Researcher: The target is the putative N-acetyltransferase YjcF from Actinomycetota: MTLTITAQPFAALDARAAYDVWRLRQLVFVVEQECPYPDLDGRDPEPGTRHVLLTEDGELVGYARVLDDAIVWRIGRVVLAPAARGRGLADLLMTTALDVCPDREVVLDAQSPLVGWYASHGFAADGPEFLEDGIPHVPMRRPA

The starting design is a nanobody: EVQLVESGGGLVQAGGSLRLSCVASGIDVEKHLLAWYRQPPGNERDWVATIYKEYLFYADSVKGRFTVSRDNAKNTLYLQMNSLEPEDTATYYCWDFEYAIWGQGTLVTVSS

The two are predicted to dock like this:
């Protein structure tokens, strides 16, 4: 079993890799979580976006997205395929995503149940809780 | 295999207290992010409380009334519910973040 994790710009993703990323996000966020929303928001191809891909034996099993919001970095779309769960790989995704966020604060909107997990990676609440698709979220920020 | 089993639900009068338990197998409650959710009759599941390492978080609707805790020796998660209100009536579930799995639930009914 060989795990590989990389962080790549969109231009470095070939068509198969991009398809696999979108497939994984759709299967977990839309199908498994039964939440229809426009996951493809136009930001994947931005030159500053970094795609963190976790593969096991050549199969994509984990992903996170880093956006360049100029003053800050933004992390989102953190996801694991079912077969990759229970192995501490979410922490690996987050640490890898943070490694490509130099010299700026990092922001995200955490689902409220997960605020403690993000706090363990150095994030702190940065505003009031709000609802997104009926799910409470907390904006969080990590200093540079 | 990973399993979560809730217990401790029952009928209680408003203003009363209950303590729910969630016994875990196949995971270590000390190391995992664990949460309580509840599903009121005819409604969707709502988040209640989370425990992870030293971090404790609560939904606004239960702050000051509910306390989440764990007993690492028994590999068990607890939810202490005080000052119960009829609006707290629901099936209560525990949930593990790492595996994204649920227990079977335990019913709490709060009578007025």
């Amino acid at each position: 079993m060989t795990l590989t994790i990389t962080a790549q710009p969109f231009a470095a993703l070939d068509a198969r890799a991009a398809y696999d990323v979108w497939r994984l996000r759709q299967l977990v966020f839309v199908v498994e979580q039964e939440c229809p929303y426009p996951d493809l928001d136009g930001r994947d191809p931005e030159p500053g976006t970094r795609h963190v891909l976790l593969t096991e034996d050549g199969e994509l099993v984990g992903y996170a997205r880093v956006l360049d919001d100029a003053i800050v970095w933004r992390i989102g779309r953190v996801v694991l395929a079912p077969a990759a769960r229970g192995r501490g790989l979410a922490d690996l995704l987050m640490t890898t995503a943070l490694d490509v966020c130099p010299d700026r604060e990092v922001v995200l909107d955490a689902q409220s149940p997960l605020v403690g997990w993000y706090a363990s990676h150095g994030f702190a609440a940065d505003g009031p809780e709000f609802l997104e698709d009926g799910i409470p979220h907390v904006p969080m920020r990590r200093p540079a | 295999e990973v399993q979560l089993v809730e217990s401790g639900g029952g009928l209680v009068q408003a203003g009363g207290s209950l303590r729910l338990s969630c016994v875990a197998s196949g995971i270590d409650v000390e190391k995992h992010l664990l949460a309580w959710y509840r599903q009121p009759p005819g409604n969707e599941r709502d988040w209640v409380a989370t425990i992870y390492k030293e971090y404790l978080f609560y939904a606004d609707s239960v702050k000051g009334r509910f306390t989440v805790s764990r007993d690492n020796a028994k590999n068990t998660l607890y939810l202490q519910m005080n000052s119960l209100e009829p609006e707290d009536t629901a099936t209560y579930y525990c949930w593990d973040f790492e595996y994204a799995i649920w227990g079977q639930g335990t019913l709490v009914t709060v009578s007025s």

How does it sit?

Modeller: All structures and binding outcomes here are computed, not measured. Numbering is sequential along each chain, not by an antibody scheme. The binder's CDR2 lies against the target's helical stretch from V115 to S120. Binder L33, W95 and F97 gather around target L114, framework residues Y37 and W47 meet target P113, and CDR3 reaches the target loop at G86.

Researcher: What does F97I do in CDR3?

Modeller: Binder F97 rests against target L114 and W117. With isoleucine, predicted affinity falls sharply, and no reliable binding pose emerges. A shorter, branched side chain probably cannot cover this hydrophobic patch as the flat ring does.

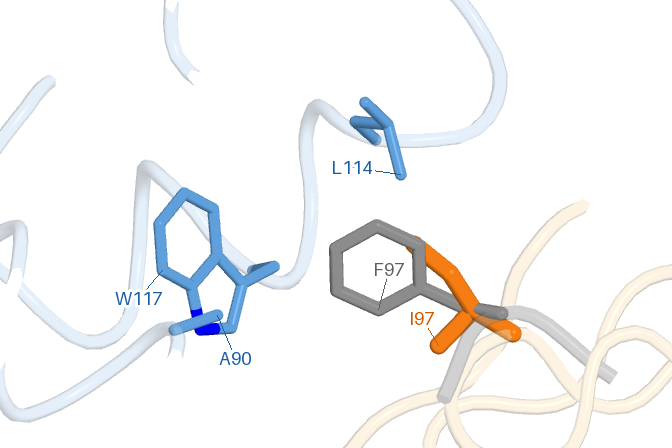
Binder swap F97I beside target A90, L114 and W117, with the old side chain gray, the new one orange and target residues blue. Dashes in these pictures mark polar contacts in a single prediction; some don't hold up in repeat predictions, and the text doesn't count them.

Researcher: And Y52I, in CDR2?

Modeller: The tyrosine lies across target G116, W117 and S120. Predicted affinity falls steeply, leaving the pose uncertain. Glycine exposes a flat spot on a helix, which may suit a ring better than isoleucine.

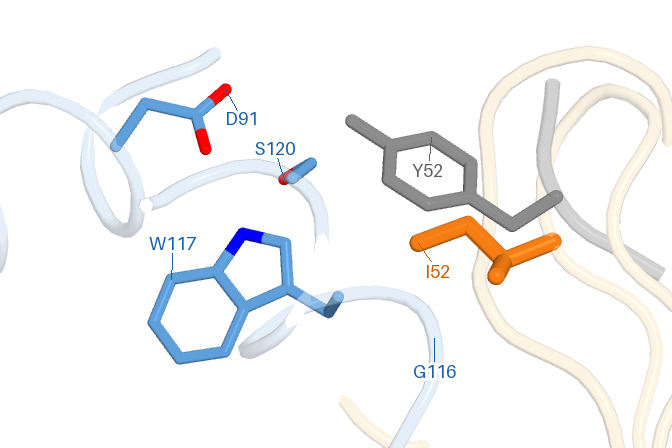
Binder swap Y52I with target D91, G116, W117 and S120.

Researcher: What about Y55F+F97Y?

Modeller: Binder Y55 covers target G116, A119 and S120, while F97 meets target L114 and W117. The pair brings a large fall in predicted affinity, with no dependable pose. One ring loses a hydroxyl and the other gains one, and either change could be responsible.

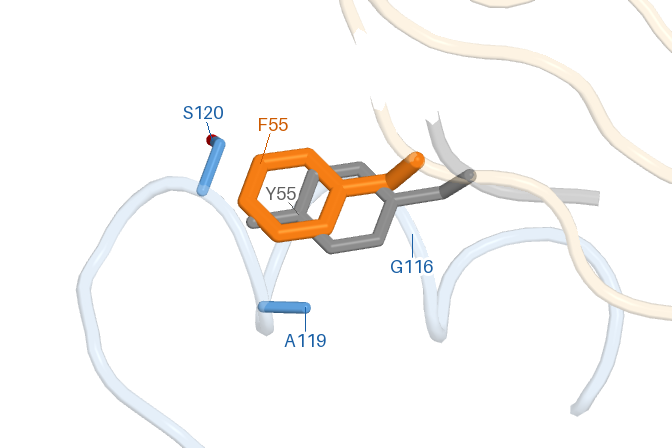
Binder swap Y55F with target G116, A119 and S120.

Researcher: How does Y52D fare?

Modeller: This again replaces the ring over target G116, W117 and S120. Predicted affinity falls far below the start, and the binder cannot be placed reliably. Aspartate offers little packing surface, and burying its charge is probably costly.

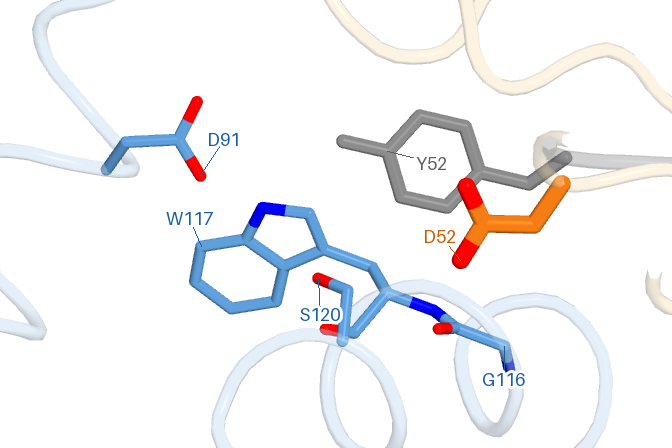
Binder swap Y52D, overlaid on the starting pose, with target D91, G116, W117 and S120.

Researcher: What happens with T50V+Y99K?

Modeller: Binder T50, in CDR2, touches target P113 and hydrogen-bonds to its backbone, while Y99, in CDR3, leans on target G86. Predicted affinity falls heavily, and the pose is unresolved. Valine lacks the bonding hydroxyl and lysine replaces a ring with a flexible, charged chain, but their effects cannot be separated.

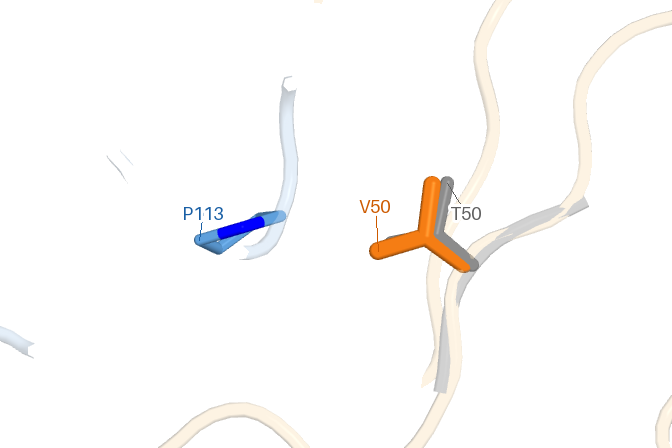
Binder swap T50V, overlaid on the starting pose, with target P113.

Researcher: And E98L, in CDR3?

Modeller: Binder E98 sits against target G86, shares a backbone-to-backbone hydrogen bond with it, and also bonds to the backbone of target G88. Leucine makes predicted affinity fall sharply, with no trustworthy pose. Its side chain cannot hydrogen-bond, which may matter beside this loop's exposed backbone.

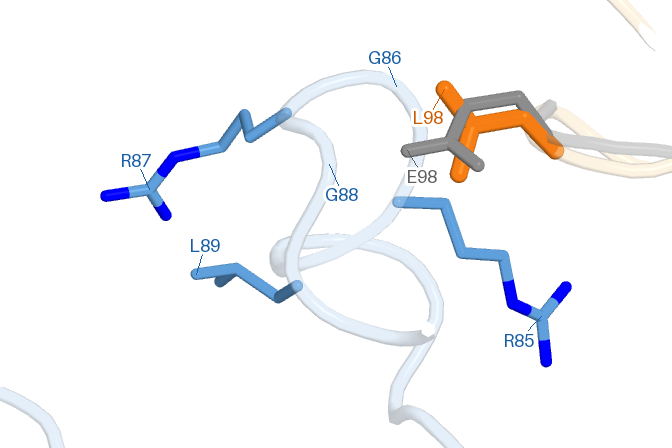
Binder swap E98L, overlaid on the starting pose, with target R85 through L89.

Researcher: What comes of F57W+F97Y?

Modeller: Binder F57, in CDR2, contacts target V115 and G116, and F97 contacts target L114 and W117. There is a large fall in predicted affinity and no settled pose. Either enlarged ring might crowd the interface. Both designs containing F97Y suffer, but neither isolates it.

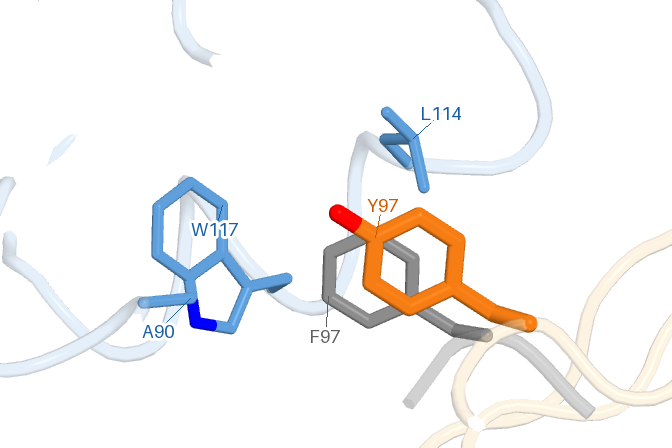
Binder swap F97Y with target A90, L114 and W117.

Researcher: What about T50S?

Modeller: The threonine touches target P113 and bonds to its backbone. Predicted affinity rises, making this design the current lead. Serine keeps both interactions, so shedding the methyl group may ease the fit while preserving the hydroxyl, though the contacts alone do not explain the gain.

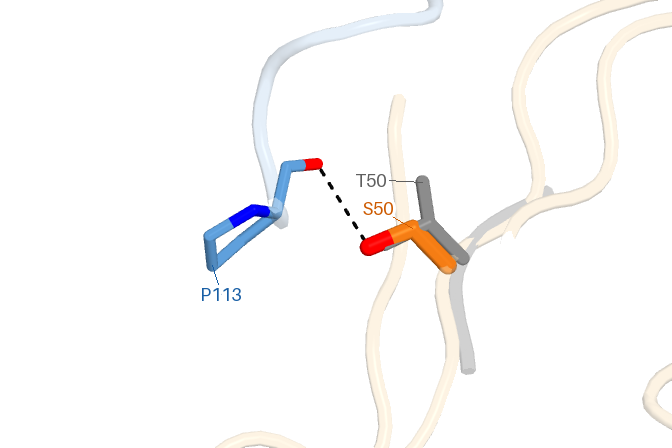
Binder swap T50S with target P113.

Researcher: With S50 carried forward, what does E98T do?

Modeller: In the current lead, binder E98 rests on target G86, bonded backbone to backbone. Predicted affinity falls steeply, and no clear pose remains. Since polar threonine and nonpolar leucine both do badly, glutamate's reach or charge probably matters.

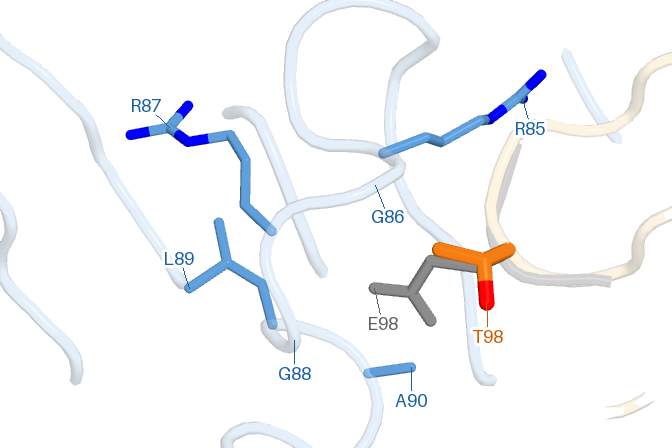
Binder swap E98T, overlaid on the earlier design's pose, with target R85 through A90.

Researcher: And L33D+Y55V?

Modeller: Binder L33, in CDR1, nestles against target L114 and W117, and Y55 spans target G116, A119 and S120. Against the current lead, predicted affinity falls greatly, without a reliable pose. A charge in the hydrophobic patch, reduced coverage of the helix, or both could account for it.

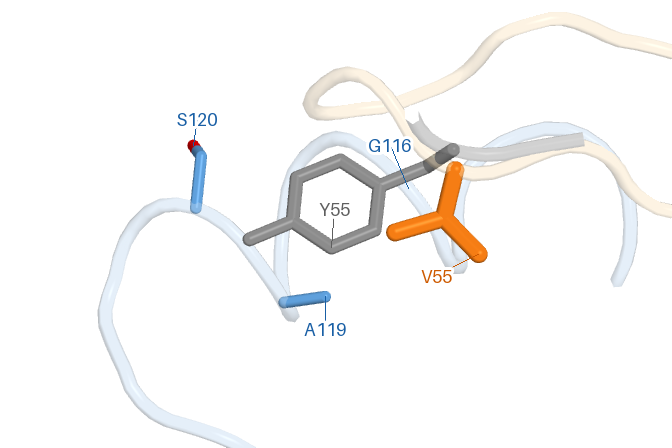
Binder swap Y55V, overlaid on the earlier design's pose, with target G116, A119 and S120.

Researcher: How does Y52F+A100E fare?

Modeller: Binder Y52 covers target G116, W117 and S120, while A100, in CDR3, only grazes target E32 and R85. Predicted affinity rises, and both swaps join T50S in the current lead. F52 keeps the contacts with target G116 and W117. E100 lies against target R85 and forms a salt bridge with it, despite the like charge of target E32 nearby. The bridge may outweigh that repulsion, or the more hydrophobic ring may help, but neither swap can be credited alone.

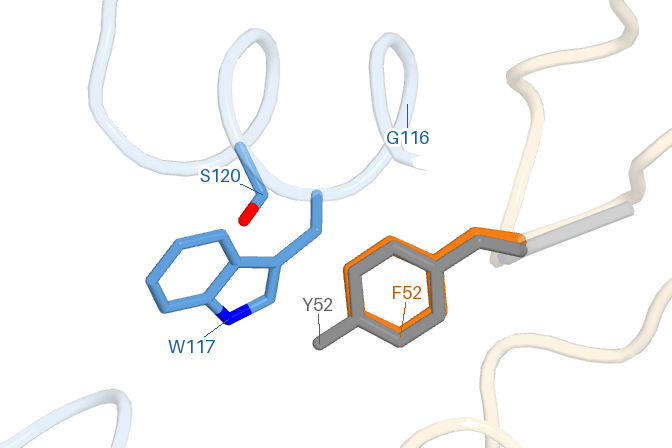
Binder swap Y52F with target G116, W117 and S120.

Researcher: What happens with F97W?

Modeller: In the current lead, binder F97 touches target A90, L114 and W117. Tryptophan brings a steep fall in predicted affinity and an uncertain pose. Given the isoleucine result too, this space seems matched to phenylalanine's size and shape.

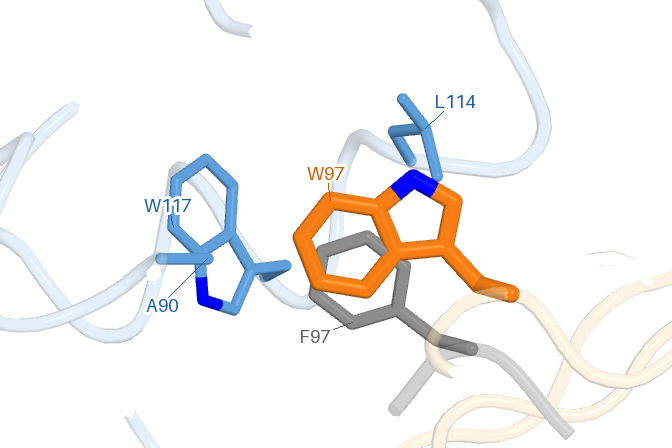
Binder swap F97W with target A90, L114 and W117.

Researcher: And D28T, in CDR1?

Modeller: Binder D28 has no consistent contact with the target. Predicted affinity is essentially unchanged, so the current lead keeps aspartate. Threonine makes no lasting contact either, which likely explains the indifference.

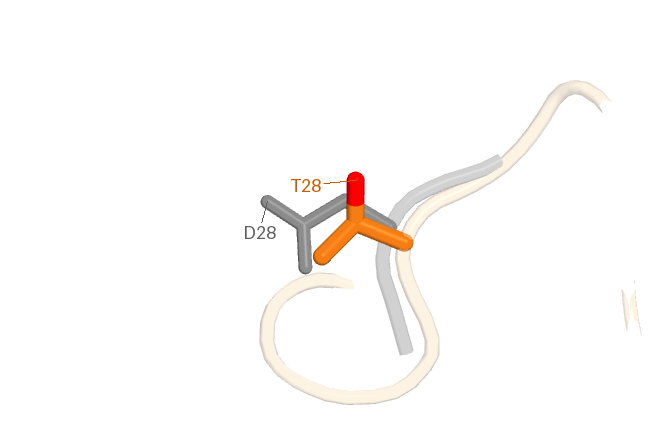
Binder swap D28T, with no target residue near enough to draw.

Researcher: What does Y55R do?

Modeller: The tyrosine lies along target G116, A119 and S120. Predicted affinity falls sharply. Arginine still reaches target G116 and A119 but loses S120. A flexible, charged chain probably covers these small residues less well than a rigid ring.

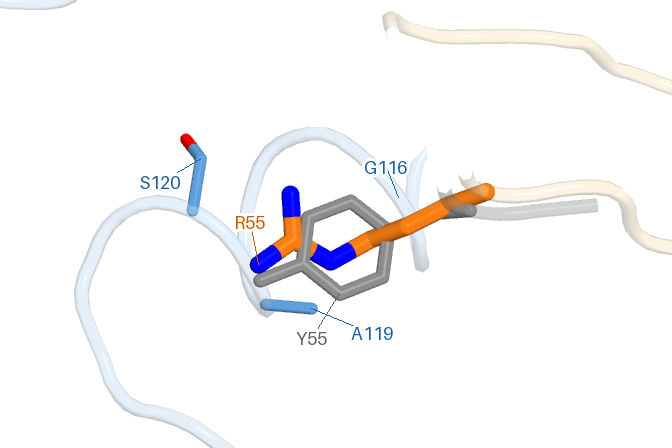
Binder swap Y55R with target G116, A119 and S120.

Researcher: What about L33W?

Modeller: The leucine fits against target L114 and W117. Predicted affinity falls a long way, and the binder has no convincing placement. Tryptophan is hydrophobic too, so excess bulk is the likelier problem.

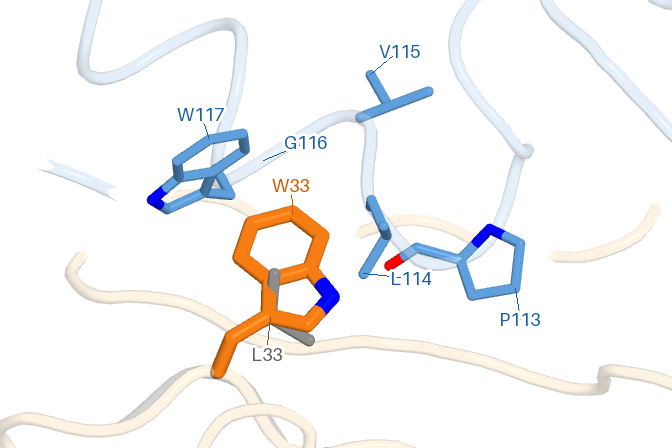
Binder swap L33W, overlaid on the earlier design's pose, with target P113 through W117.

Researcher: And F57N?

Modeller: In the current lead, binder F57 touches target S112, V115 and V138. Predicted affinity rises, and the swap is kept. Asparagine contacts only target V115. A smaller, polar residue might let neighbouring side chains settle better, but the contacts themselves do not explain the rise.

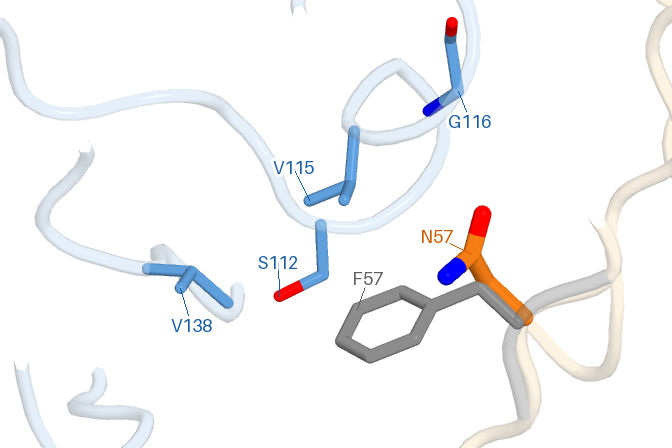
Binder swap F57N with target S112, V115, G116 and V138.

Researcher: Which design is best overall?

Modeller: It is T50S+Y52F+F57N+A100E, whose predicted affinity rises far above the start: EVQLVESGGGLVQAGGSLRLSCVASGIDVEKHLLAWYRQPPGNERDWVASIFKEYLNYADSVKGRFTVSRDNAKNTLYLQMNSLEPEDTATYYCWDFEYEIWGQGTLVTVSS

Its interface is modelled with confidence, and here binder F52 also touches target S120. Like charges remain close in three places: binder D60 near target E129, binder E98 near target D91, and binder E100 near target E32.

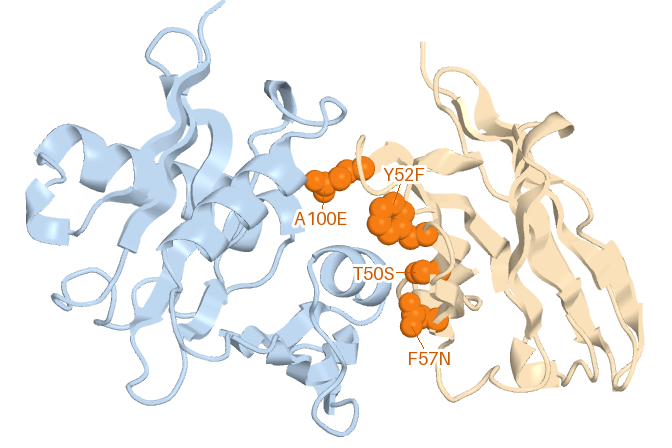
The whole final complex, with the target pale blue, the binder pale orange and side chains that differ from the start as orange spheres.

Researcher: So what does this target want from a binder?

Modeller: The predictions favor closely fitted hydrophobic side chains on target L114 and W117, namely leucine at binder position 33 and phenylalanine at 97. Along the target helix from G116 to S120, they favor aromatic rings at binder 52 and 55, while the smaller, polar asparagine is preferred to phenylalanine at 57. Binder Y37, W47 and W95 add packing around target P113 and L114, though no swap tests them.

For polar contacts, they favor a small hydroxyl at binder 50 for the backbone of target P113, and glutamate at binder 98 beside the target's G86 loop. Glutamate at binder 100, facing target R85, is favored at least in company with F52. They argue against tryptophan at 33 or 97, giving up the rings at 52, 55 or 97, and replacing E98 with a shorter, uncharged residue.